Nanobody variants against tubulin-specific chaperone A

A leucine exposed on a helix, with aromatic side chains nearby and acidic ones on either side, marks the site examined here on tubulin-specific chaperone A from Trichonephila. The binder is a nanobody (VHH) of 121 residues. All structures and outcomes are computed by a structure prediction model, and none has been tested experimentally.

Target sequence, possibly a single domain of the protein: MASKAKILKSIQHFDNVGKEIERFEERIRDAIAEPDCSAAPIYVFKSKVENYEKKLEAAFSELNIDVCDEKLEKYLDMQDLLLNCSVSLEKVTHTFKKETGKENLENKNLVAKKNA

Starting nanobody: QVQLQESGGGLVQAGGSLRLSCTYSGQTYSIKLMGWFRQAPGKERETVATILMSGIILQYADAVKGRFTISRDNAKDTVYLEMNSLKPEDTAVYYCASLNVKDGERTPENWGQGTQVTVSS

Structure prediction before any mutation:
């Protein structure tokens, strides 16, 4: 039987992951709004979205079953935030590929993504 | 718009097993949760099991715990209900549904047509 302290720690961890995701989404919005946004930061953000998706799943799955129901809506809201991040990053990636048609795309991460 | 199709129902003897399938299609990115429900004649529809699209199992009805398993296969866009140690009281029409969560409530949004499961003694 999990102790009361262990249960509280898992709740705090889940809530903290939620806060991290909210701050991360804000950073993406700010970065995309910069007029000189480049391809390299976009690839890093895409990788971090994937990492946060895994982190969110792990944190939610470690919650006590009685707590899961209470946190379910927050979990789904954070999934939606990460999905919106992915959509925004894909939009910028598509625009960047269109704009770089005249020049070589030197970011190997974007080239690897294109060939996958 | 999401479409759901159940299959795998039938007649089985008590103690037997069945696997139900629910294939989902359409705007599947909007699906948050999937669930199996059942309705016996003259009774209200009840939740059997619910699962997140990530694969995390949220709920089993007490009557089916230890006997039924909900799972999903992303590659096939399918949710399963593995039913073991079947009893005559499991006889019902089984429905799959997609659900959303709003204001703390799980709300079914799309339903399949249902598949009949009959367990003979």
């Amino acid at each position: 039987m999990a102790s009361k302290a262990k249960i509280l720690k898992s709740i705090q961890h889940f809530d903290n992951v939620g806060k991290e995701i909210e701050r991360f989404e804000e950073r993406i919005r700010d970065a995309i709004a910069e007029p000189d946004c480049s391809a390299a930061p976009i690839y890093v953000f895409k990788s971090k979205v994937e990492n946060y998706e895994k982190k969110l799943e792990a944190a939610f799955s470690e919650l006590n079953i009685d707590v899961c129901d209470e946190k379910l809506e927050k979990y789904l809201d954070m999934q939606d935030l990460l999905l919106n991040c992915s959509v925004s990053l894909e939009k910028v990636t598509h625009t960047f590929k269109k704009e770089t048609g005249k020049e070589n795309l030197e970011n190997k991460n974007l080239v690897a993504k294109k060939n996958a | 718009q999401v479409q759901l199709q159940e299959s795998g129902g039938g007649l089985v003897q008590a103690g037997g097993s069945l696997r139900l399938s629910c294939t989902y299609s359409g705007q599947t990115y909007s699906i948050k949760l999937m669930g199996w429900f059942r309705q016996a004649p003259g009774k209200e529809r009840e939740t059997v099991a619910t699962i997140l699209m990530s694969g995390i199992i949220l709920q089993y009805a007490d009557a089916v715990k230890g006997r039924f398993t909900i799972s999903r296969d992303n590659a096939k866009d399918t949710v399963y209900l593995e039913m073991n140690s079947l009893k005559p009281e499991d006889t019902a029409v089984y429905y799959c549904a997609s659900l959303n969560v709003k204001d703390g409530e799980r709300t079914p949004e799309n339903w399949g047509q249902g598949t009949q499961v009959t367990v003979s003694s």

Residues are numbered sequentially along each chain, not by an antibody scheme. In the starting model, the nanobody's CDR2 loop lies against target Glu57, Phe60, Ser61, Leu72 and Tyr75. CDR3 meets Asp69, Leu72, Glu73 and Leu76, and CDR1 reaches Leu76 and Asp80. All mutations are in the nanobody. Each variant is made from, and compared with, the best design so far, called the baseline.

(1) The mutation p.Tyr29Arg replaces a CDR1 tyrosine that has no steady contact with the target. Predicted binding is essentially unchanged, and the starting design remains the baseline. Arg29 only grazes target Leu83 and finds no acidic partner, which probably explains why its charge brings no benefit in this design.

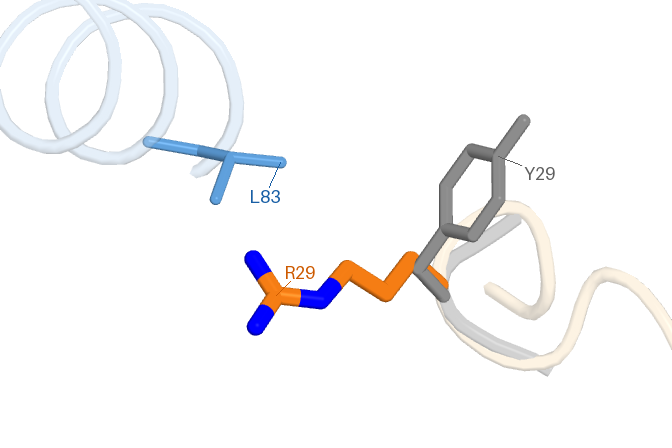
Close-up of p.Tyr29Arg with target Leu83, showing the old side chain in gray, the new one in orange and the target in blue. These views use one predicted model apiece and draw its polar contacts as dashes; only those that persist from model to model count as bonds in the text.

(2) In CDR3, p.Arg106Lys alters a residue that forms a salt bridge with target Asp69. The modelled interaction is about as strong as before, so the baseline stays. Lys106 keeps the salt bridge and rests against target Leu72. Nanobody Asp103 loses its backbone hydrogen bond to target Glu73, but also its closeness to that like charge. Either positively charged side chain appears able to serve Asp69.

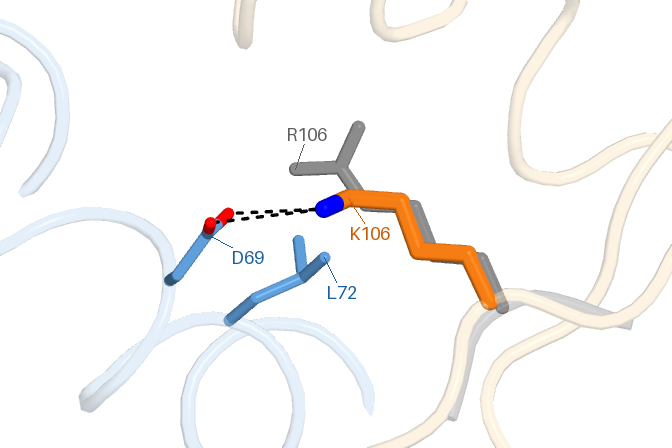
Close-up of p.Arg106Lys with target Asp69 and Leu72.

(3) Leu58 of CDR2 packs against target Leu72, and p.Leu58Arg exchanges it for a long, charged residue. Predicted binding is reduced, and the mutation is dropped. The model gives no reliable pose, so new contacts cannot be described. A plausible reason is that arginine fits poorly where a compact, branched hydrocarbon met a nonpolar surface.

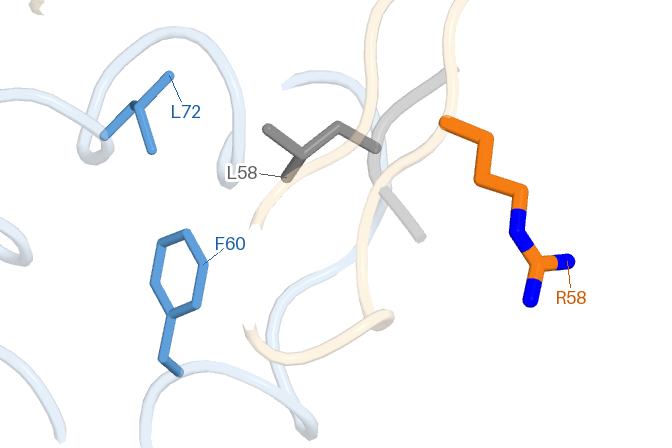
Close-up of p.Leu58Arg with target Phe60 and Leu72.

(4) The mutation p.Gly104Asn adds a side chain to a CDR3 residue that makes a backbone hydrogen bond with target Glu73. It leaves predicted binding about the same and is not carried forward. Asn104 retains the bond, and nanobody Arg106 now also leans on target Leu72. A backbone contact needs no particular side chain, which may be why the exchange is tolerated.

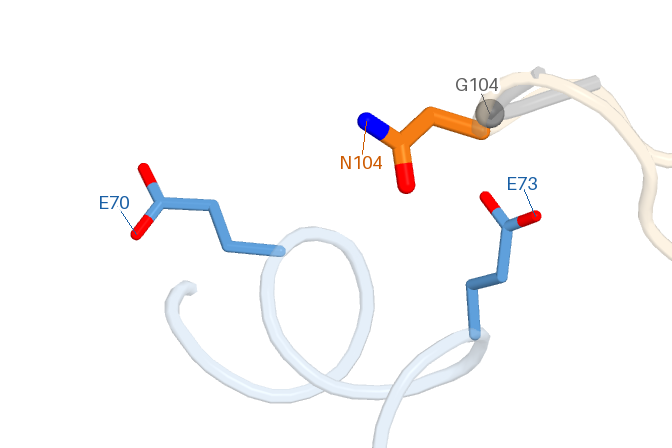
Close-up of p.Gly104Asn with target Glu70 and Glu73.

(5) With p.Arg106His, an imidazole takes the place of the group that pairs with target Asp69. The modelled interaction gets weaker, and Arg106 stays. His106 touches target Leu72 and hydrogen bonds to Asp69, but the salt bridge is gone. Histidine is shorter than arginine or lysine and mostly uncharged at neutral pH, so the comparison suggests that a full positive charge matters here.

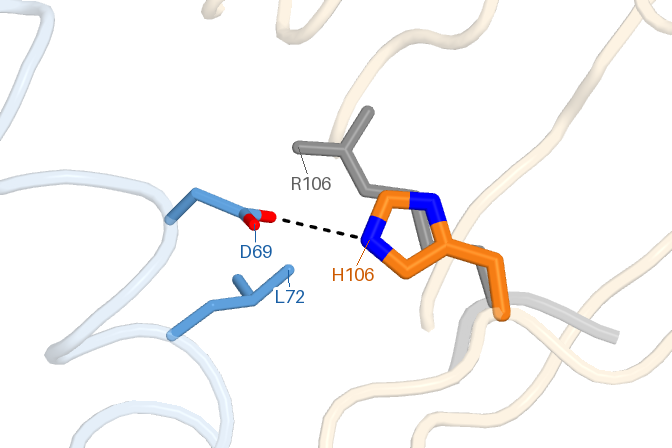
Close-up of p.Arg106His with target Asp69 and Leu72.

(6) The mutation p.Leu58Phe puts an aromatic ring where the nanobody's leucine meets target Leu72. This is predicted to destabilize the complex severely, and the baseline is kept. No trustworthy binding pose emerges. Since both phenylalanine and arginine fare worse than leucine, the position probably demands a particular size and shape, and hydrophobicity alone is insufficient.

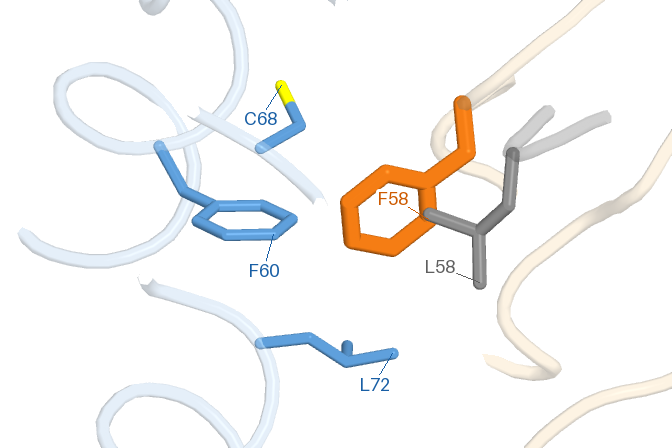
Close-up of p.Leu58Phe with target Phe60, Cys68 and Leu72.

(7) This variant combines p.Lys32Trp in CDR1 with p.Asn100Arg in CDR3. Lys32 lies against target Leu76 and forms a salt bridge with Asp80, whereas Asn100 has no steady target contact. Predicted binding is improved, and the double mutant becomes the baseline. Trp32 packs against Leu76 and Gln79 and hydrogen bonds to Asp80, while Arg100 takes over the salt bridge to Asp80. The pair seems to divide the work, with the indole covering more of the helix and the arginine supplying the charge. Neither mutation is tested alone, so the gain belongs to both together.

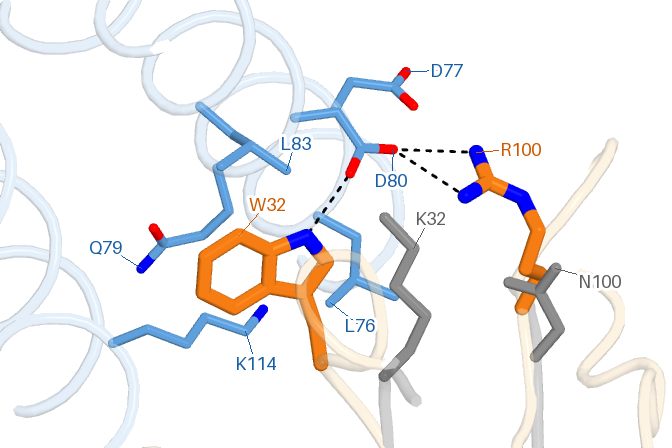
Close-up of p.Lys32Trp and p.Asn100Arg with target Leu76, Asp77, Gln79, Asp80, Leu83 and Lys114.

(8) Ser30 of CDR1 only brushes target Asp80 and Leu83, and p.Ser30Ala removes its hydroxyl. There is no appreciable change in predicted binding, and the double mutant remains the baseline. Ala30 makes just a marginal contact with target Lys114. Both side chains are probably too small to engage the target usefully from this position.

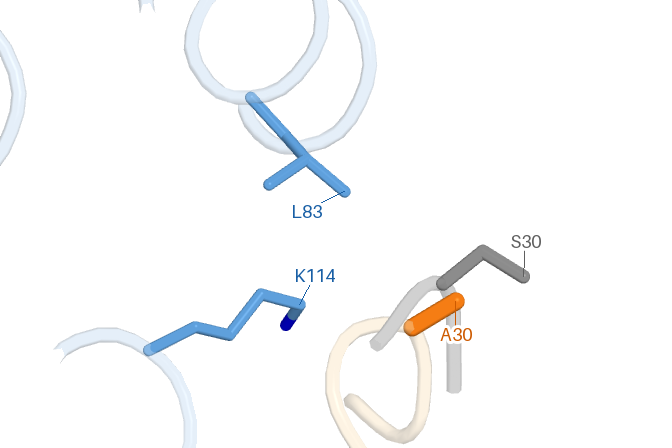
Close-up of p.Ser30Ala with target Leu83 and Lys114.

(9) Here p.Ile56Leu accompanies p.Arg106Ser. Ile56 of CDR2 sits against target Phe60 and Ser61, and Arg106 holds the salt bridge to Asp69. The modelled interaction gets much weaker, and both mutations are discarded. The model cannot place this variant with confidence. Loss of the charge at position 106 would agree with the histidine result, but the altered branching at position 56 may also contribute, and the effects cannot be separated.

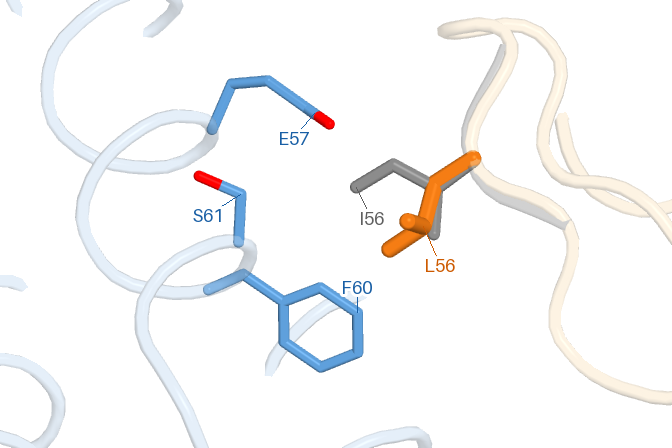
Close-up of p.Ile56Leu, laid onto the baseline pose, with target Glu57, Phe60 and Ser61.

(10) The mutation p.Val101His changes a CDR3 valine that nestles among target Leu72, Glu73 and Leu76. Predicted binding is sharply reduced, so Val101 is retained. There is no dependable pose to inspect. Valine presents a small nonpolar surface to the two leucines, and a larger, polar ring is likely to crowd that space.

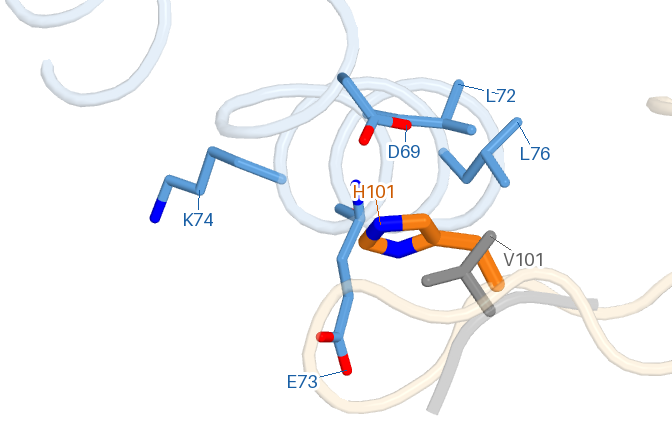
Close-up of p.Val101His, laid onto the baseline pose, with target Asp69, Leu72, Glu73, Lys74 and Leu76.

(11) Two CDR2 mutations, p.Ser54Glu and p.Leu58Met, are introduced together. In the baseline, Ser54 touches and hydrogen bonds to target Glu57, and Leu58 contacts Leu72. The pair is predicted to destabilize the complex greatly and is rejected. The binding pose becomes uncertain. Glu54 would bring a negative charge up to Glu57, and methionine lacks the branched shape of leucine, so either or both could be responsible.

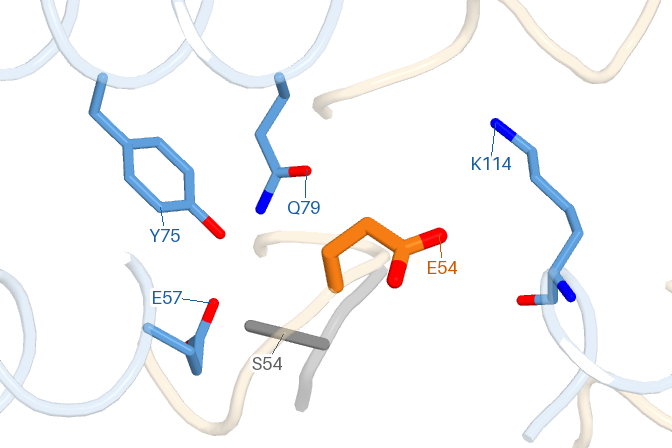
Close-up of p.Ser54Glu, laid onto the baseline pose, with target Glu57, Tyr75, Gln79 and Lys114.

(12) The mutation p.Trp32Val shrinks the CDR1 residue that covers target Leu76 and Gln79 and hydrogen bonds to Asp80. Predicted binding is reduced, and the tryptophan stays. Val32 reaches only Leu76. The pose shifts, so that nanobody Ser54 gains a hydrogen bond to target Tyr75 and Leu58 meets Phe60, but these contacts evidently do not compensate. With Arg100 present in both designs, the result suggests that the reach and hydrogen bonding of the indole have value of their own.

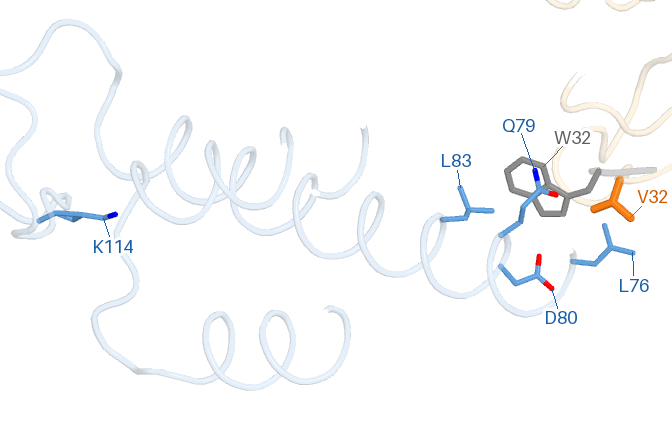
Close-up of p.Trp32Val with target Leu76, Gln79, Asp80, Leu83 and Lys114.

(13) Leu52 of CDR2 lies against the rings of target Phe60 and Tyr75, and p.Leu52Ala trims it to a methyl group. The result is a large drop in predicted binding, and the baseline stands. No convincing complex is modelled. Alanine presumably falls short of the aromatic pair and leaves a gap in the nonpolar part of the interface.

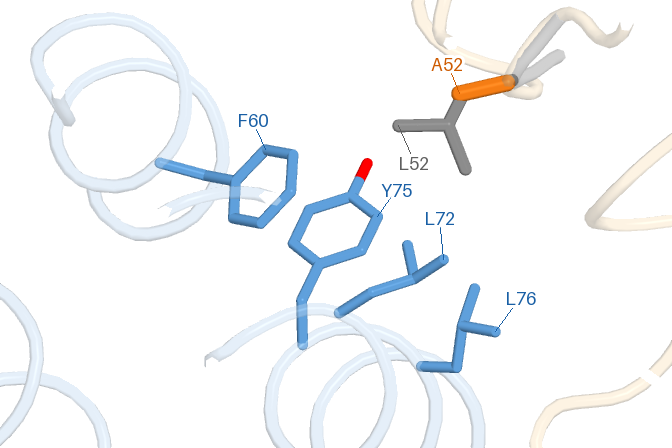
Close-up of p.Leu52Ala, laid onto the baseline pose, with target Phe60, Leu72, Tyr75 and Leu76.

(14) The mutation p.Arg106Glu reverses the charge of the residue paired with target Asp69. The modelled interaction becomes far weaker, and arginine is kept. The variant has no well-defined pose, but repulsion between the carboxylates is a likely cause. This fits the other variants at position 106, among which only the positively charged lysine matches arginine.

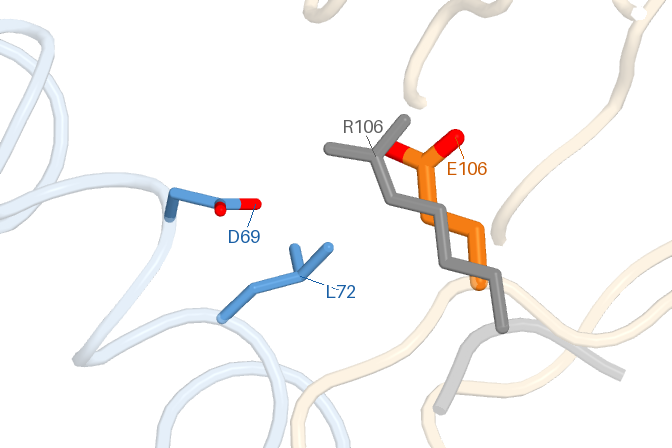
Close-up of p.Arg106Glu, laid onto the baseline pose, with target Asp69 and Leu72.

(15) In CDR1, p.Leu33Asn makes a polar residue of a leucine that only lightly touches target Leu72 and Leu76. Predicted binding is greatly reduced, and the mutation is not adopted. The model again fails to settle on a pose. Such faint contacts do not explain so large a loss; Leu33 may support the neighboring loops or help exclude water from the nonpolar patch.

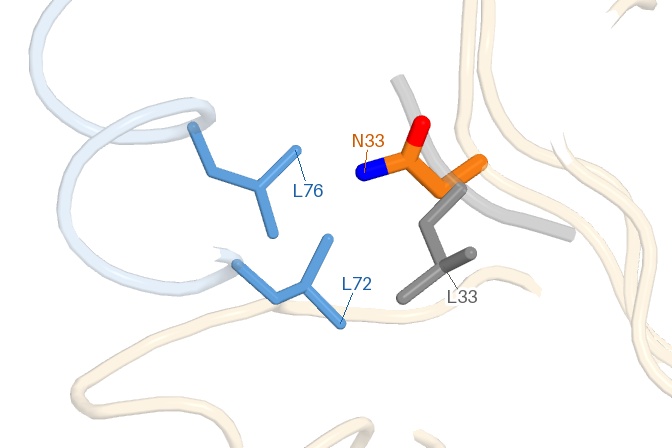
Close-up of p.Leu33Asn, laid onto the baseline pose, with target Leu72 and Leu76.

(16) The mutation p.Ser30Tyr enlarges the CDR1 residue that skims target Asp80 and Leu83. It is predicted to stabilize the complex, and it joins Trp32 and Arg100 in a new baseline. Tyr30 packs along Asp80, Leu83 and Asn84 and hydrogen bonds to Asn84. The ring apparently spans a distance that neither serine nor alanine can, adding both surface contact and a polar link farther along the helix.

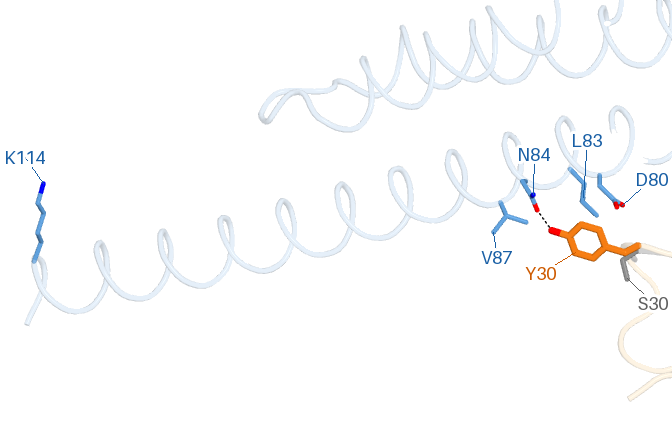
Close-up of p.Ser30Tyr with target Asp80, Leu83, Asn84, Val87 and Lys114.

(17) The mutation p.Tyr29Arg is now made in the design carrying Tyr30, Trp32 and Arg100, where Tyr29 has a glancing contact with target Leu83. The modelled interaction gets stronger, and this variant becomes the baseline. Arg29 lies across Leu83 and forms a salt bridge with target Glu90, a pairing absent from variant 1. The intervening mutations may position CDR1 so that the arginine can reach the glutamate, although it is unclear which of them matters. A mutation that is neutral in one background can thus help in another.

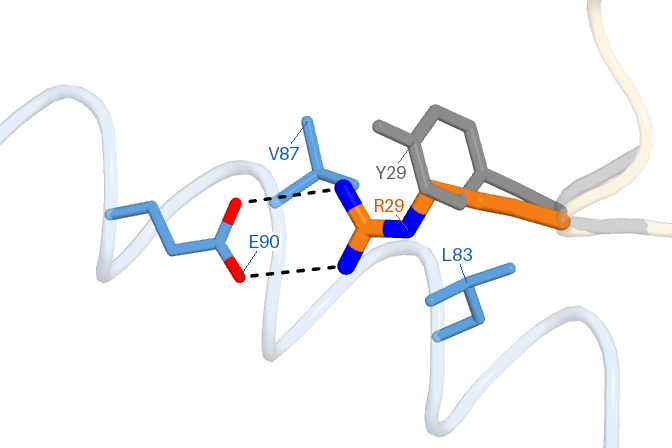
Close-up of p.Tyr29Arg with target Leu83, Val87 and Glu90.

The best design overall is variant 17, which carries p.Tyr29Arg, p.Ser30Tyr, p.Lys32Trp and p.Asn100Arg. Its predicted binding is far better than that of the starting nanobody, and its interface is modelled with confidence.

Final nanobody: QVQLQESGGGLVQAGGSLRLSCTYSGQTRYIWLMGWFRQAPGKERETVATILMSGIILQYADAVKGRFTISRDNAKDTVYLEMNSLKPEDTAVYYCASLRVKDGERTPENWGQGTQVTVSS

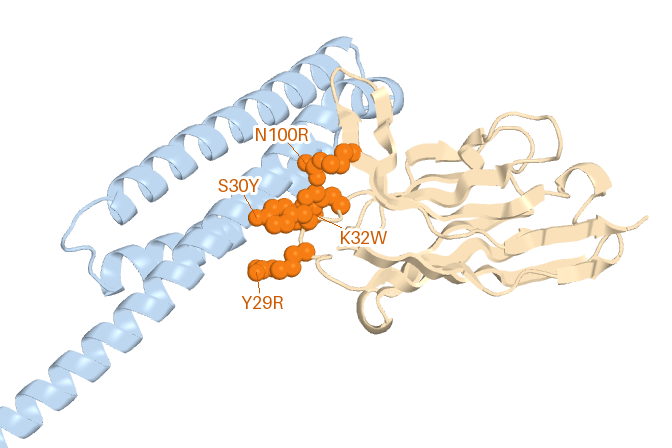
The whole final complex, with the target in pale blue, the nanobody in pale orange and the side chains that differ from the start as orange spheres.

For this target, the predictions favor closely fitting aliphatic side chains over the patch formed by Phe60, Leu72, Tyr75 and Leu76. Nanobody Leu52 covers the aromatic pair, Leu58 meets Leu72, Val101 contacts both leucines, and Leu33 rests against Leu76. Farther along the helix, they favor large aromatic residues that can also hydrogen bond, with Trp32 and Tyr30 covering the stretch from target Leu76 to Asn84.

The surrounding acidic residues are best met by positive charges within reach: arginine or lysine at nanobody position 106 for Asp69, Arg100 (alongside Trp32) for Asp80, and Arg29 for Glu90 in the remodelled CDR1. Target Glu73 is held by backbone hydrogen bonds from CDR3, where position 104 accepts glycine or asparagine. The predictions disfavor an uncharged or acidic residue at 106, bulkier side chains at 58 and 101, smaller ones at 32 and 52, and a polar one at 33. Ser54 and Ile56 are changed only in double mutants, so keeping them is the cautious choice, as is keeping negative charge away from target Glu57.